The target is a GreA/GreB family elongation factor from Galbibacter: MKMIMTYQEPIVEKREYVLLKRLISLSNFHFDARHSEEIKKLSELLKSAKVLDEEQMPQDIVRLQTTVTVSQFESSDMRFQIVLPDAVTIKEQHKSVLSSIGVACFGQVLGSEIQIISEGIVKQYSIVKVNQPNTTKSSVSLDHDND

The starting binder is an antibody Fv: VH: EVQLVQSGAEVKKPGASVKVSCKASGYTFTDDYIYWVRQAPGQGLEWIGEIFPGDTASNFNEKFKSRATLTVDTSTSTAYLELSSLRSEDTAVYYCARGAFLRYWGQGTLVTVSS VL: DIQMTQSPSSLSASVGDRVTITCKASQNVRNLLAWFQQKPGKAPKGLIRSVSSLFSGVPSRFSGSGSGTDFTLTISSLQPEDFATYYCQQYGNDPITFGQGTKVEIK

The site is mostly strands, covering target T69, S71, S75 to R79, G111, E113 and I127 to K129, with loops contributing D60, F73, E74, V109 and L110. In the starting model, VH lies against S76, D77 and V128 and forms salt bridges to E74, R79 and K129, while VL meets D60, F73, E74 and the region around G111. Binder residues always carry VH or VL below, unprefixed residues are the target's, and numbering is sequential along each chain. All structures and changes in binding described here are predictions, not measurements. Each step is compared with the baseline, the best design up to that point.

The first step, VH Y33V in CDR-H1, weakens the modelled interaction. The tyrosine rests against target T69, R79 and K129 and hydrogen bonds to R79. Valine has neither its reach nor its hydroxyl, which probably accounts for the loss, though the variant yields no reliable structure to check this against.

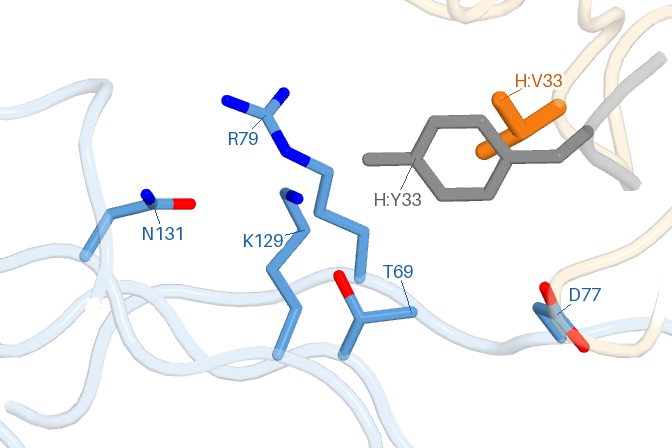
VH Y33V near target T69, D77, R79 and K129, with the old side chain in gray, the new one in orange and target residues in blue. Each close-up shows one of several predicted models, with close polar atoms joined by dashes; the discussion ignores those that don't recur across predictions.

With VL N31L in CDR-L1, the modelled interaction also gets weaker. Asparagine hydrogen bonds to the backbone of target G111, which a leucine side chain cannot do despite its similar size. The new complex is too uncertain to inspect, so the need for a polar group is an inference.

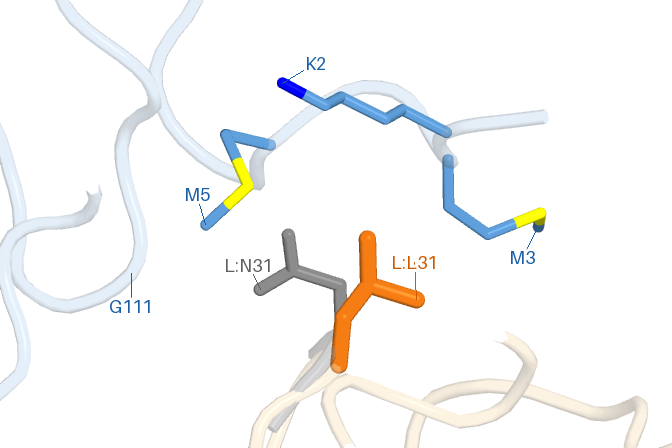
VL N31L with target K2, M3, M5 and G111.

Next door, VL R30S gives a weaker modelled interaction. Arginine forms a salt bridge with target D60, and serine is both uncharged and much shorter. Losing that pairing is the likely cause, although the variant cannot be placed on the target with confidence.

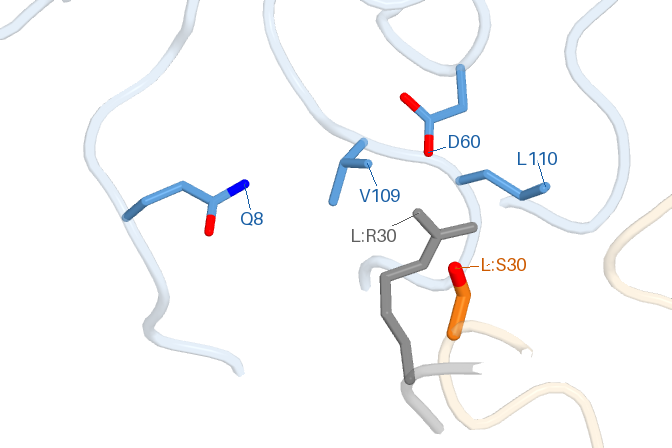
VL R30S with target Q8, D60, V109 and L110.

The substitution VH R98L, at the base of CDR-H3, weakens the modelled interaction, and the starting design remains the baseline. Arginine hydrogen bonds to target S76, while the leucine variant has no dependable binding geometry. The cost could come from that bond or from a role of the arginine in supporting the loop.

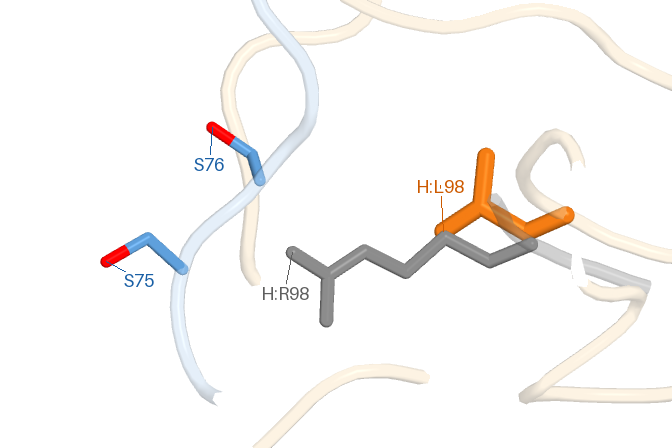
VH R98L beside target S75 and S76.

VH F52Y in CDR-H2 makes the modelled interaction stronger and becomes the baseline. Either ring lies against target R79, and the added hydroxyl has no evident partner in this model. The differences appear nearby: the backbone of VH Y33 gains a hydrogen bond to D77, while VH D32 loses its packing against D77 and VH R98 its bond to S76. A small resettling of the loops may explain the gain, and the VH R98 bond appears dispensable.

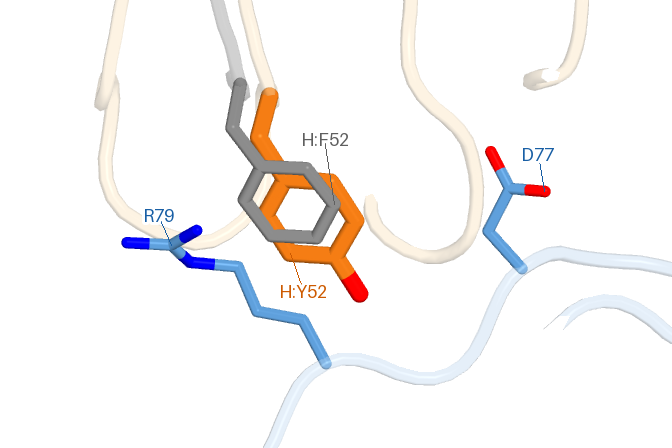
VH F52Y beside target D77 and R79.

After VL S56T in CDR-L2, the modelled interaction is about the same, so serine stays. In the baseline it touches target F73 and E74 and hydrogen bonds to E74. Threonine bonds to E74 through both side chain and backbone and gives up the packing, while VL F55 comes against E74. This looks like an even trade between similar residues.

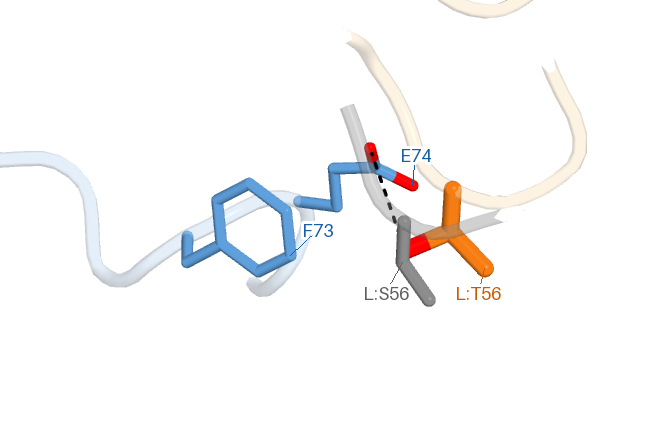
VL S56T beside target F73 and E74.

The step to VH A100V in CDR-H3 strengthens the modelled interaction and is carried forward. Valine keeps alanine's backbone hydrogen bond to target D77 and its contact with V128, and it also presses against D77. In addition, VH Y33 now packs against D77 and VH Y52 hydrogen bonds to that residue's backbone. The branched side chain plausibly fills spare room and tightens the fit around this strand.

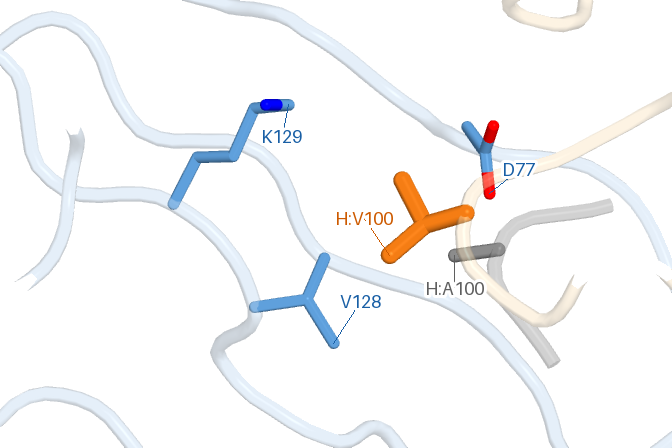
VH A100V with target D77, V128 and K129.

VH Y52F, which restores the original ring with the valine in place, leaves the modelled interaction weaker. Contact with target R79 survives, but the hydroxyl's bond to the D77 backbone goes, as do the backbone hydrogen bonds from VH D31 and VH Y33 to D77 and the packing of VH Y33 there. Renewed contacts from VH D32 to D77 and VH R98 to S76 do not appear to compensate. Since the residues differ only by the hydroxyl, this step isolates its predicted value, and tyrosine stays.

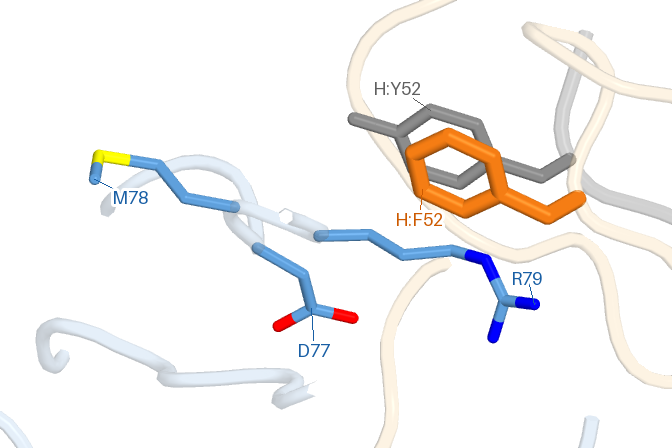
VH Y52F with target D77, M78 and R79.

In the framework, VL R49K leaves the modelled interaction essentially unchanged and is not kept. Lysine preserves the packing against target F73 but loses arginine's salt bridge to E113 and hydrogen bond to S126. Those polar contacts seem to add little, perhaps because water satisfies the same groups nearly as well.

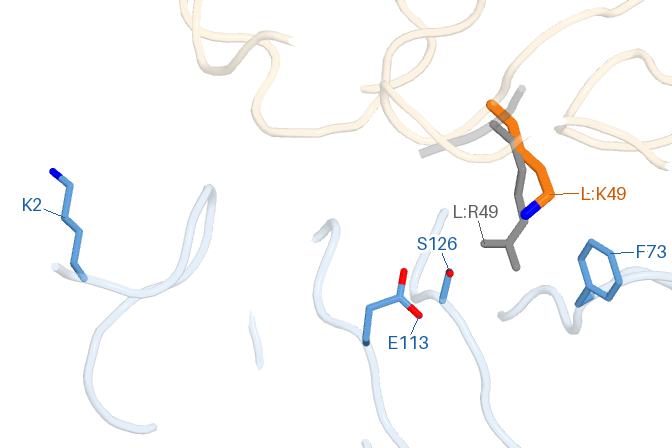
VL R49K with target K2, F73, E113 and S126.

With VH Y52D, the modelled interaction gets much weaker. Aspartate makes a salt bridge with target R79, replacing the ring's packing there and the bond to the D77 backbone. The binder shifts, and although the backbone of VH T30 picks up R79, VH D31 and VH D32 lose contacts along S76 and D77. A complementary charge is apparently a poor exchange for the ring and its hydroxyl, so the baseline stands.

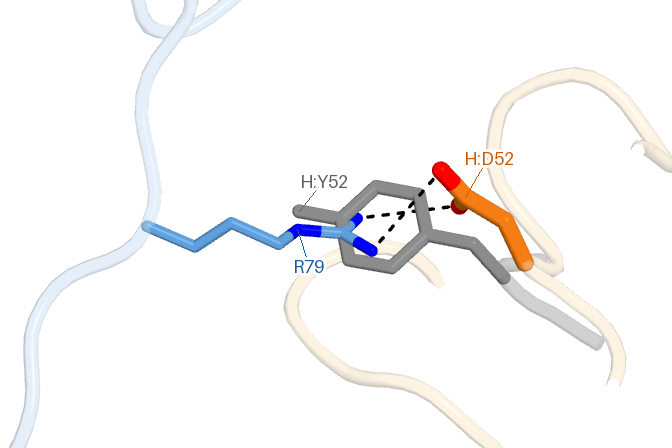
VH Y52D beside target R79, with the old binder superimposed on the new pose.

VH D32F in CDR-H1 produces a stronger modelled interaction and joins the baseline. Aspartate touches target S76 and hydrogen bonds to the backbone of D77, but it also sits close to that residue's negative charge. Phenylalanine gives up the bond and, as the binder repositions, lies along E74, S75, S76 and D77. Relief of repulsion and broader packing probably both help, and this step cannot separate them.

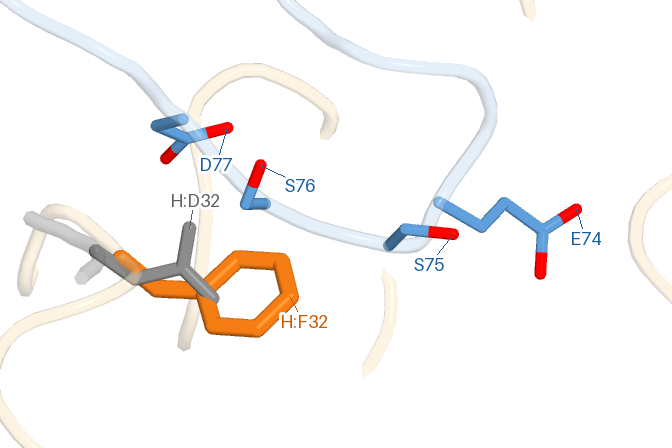
VH D32F with target E74, S75, S76 and D77.

At the adjacent position, VH Y33W makes no real difference to the modelled interaction, and tyrosine is retained. Tryptophan keeps the hydrogen bonds to target T69 and D77 and the packing against D77 and K129. It exchanges the bond to R79 for packing there and no longer rests against T69. Taken with the valine result, this suggests that a large aromatic matters more than its exact contacts.

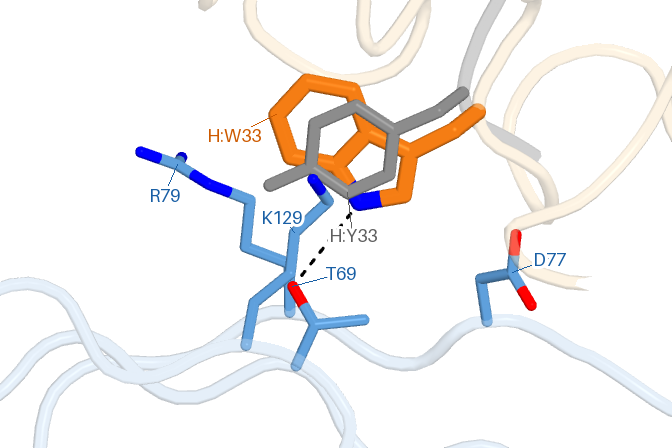
VH Y33W with target T69, D77, R79 and K129.

The modelled interaction holds about steady with VL N28D in CDR-L1, which is not adopted. Asparagine has no consistent contact with the target, and aspartate only grazes I4, even though the binder moves. The position seems too peripheral for the added charge to matter.

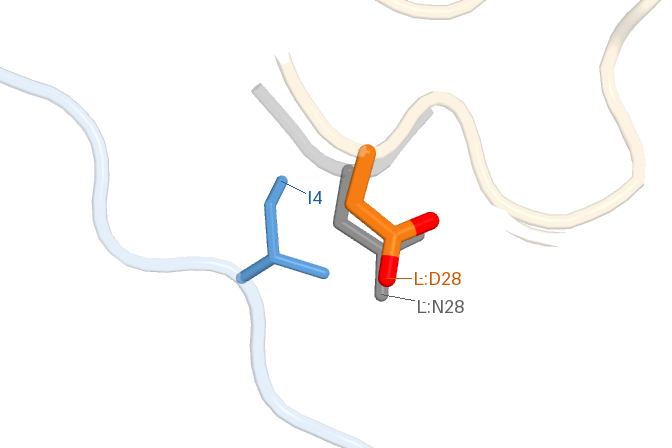
VL N28D beside target I4.

VH G99H in CDR-H3 greatly weakens the modelled interaction and is discarded. Glycine only brushes target D77, whereas histidine hydrogen bonds to S71 and D77. However, the binder is displaced, so that VH F32 loses its packing against E74 and D77, and VH Y52 its packing against D77. The likely reading is that a bulky side chain here disrupts more than its new bonds repay.

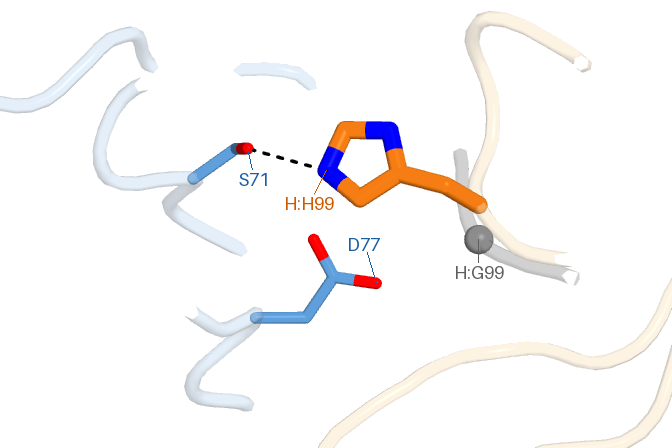
VH G99H beside target S71 and D77.

The best design overall carries VH D32F+F52Y+A100V, with a confidently predicted interface and a modelled interaction much stronger than at the start: VH: EVQLVQSGAEVKKPGASVKVSCKASGYTFTDFYIYWVRQAPGQGLEWIGEIYPGDTASNFNEKFKSRATLTVDTSTSTAYLELSSLRSEDTAVYYCARGVFLRYWGQGTLVTVSS VL: DIQMTQSPSSLSASVGDRVTITCKASQNVRNLLAWFQQKPGKAPKGLIRSVSSLFSGVPSRFSGSGSGTDFTLTISSLQPEDFATYYCQQYGNDPITFGQGTKVEIK

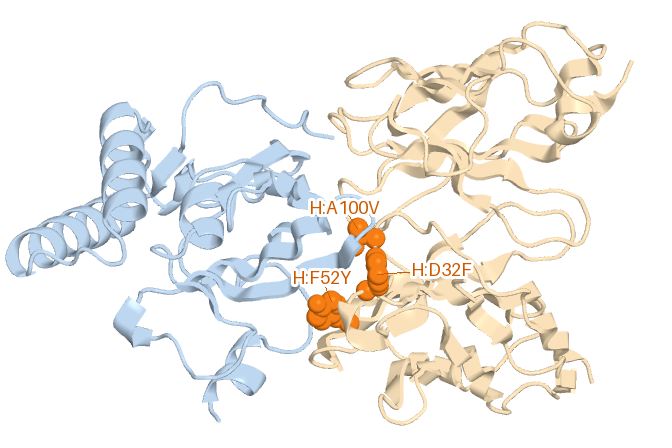
The whole final complex, with the target in pale blue, the binder in pale orange and the side chains of VH D32F+F52Y+A100V as orange spheres.

The predictions favor a binder that fits closely around target E74 to R79, with D77 at the center. That means an uncharged ring at VH 32, a large aromatic at VH 33, tyrosine with its hydroxyl at VH 52, and a small branched hydrophobe at VH 100. Backbone hydrogen bonds from VH D31, VH Y33 and VH V100 also hold D77. Around this core, VH E50 pairs with K129, VH D55 pairs with R79 and VH F101 covers S71 and V128, though no substitution tests these.

Elsewhere, the models favor arginine at VL 30 facing D60, asparagine at VL 31 facing the G111 backbone, and arginine over leucine at VH 98, for reasons the contacts leave unclear. VL 28, VL 49 and VL 56 accept similar residues with no predicted gain. The predictions argue against aspartate at VH 32 or VH 52, a small side chain at VH 33, and bulk in place of VH G99. At this site, they give little reward to a new salt bridge or hydrogen bond that disturbs the fit around D77.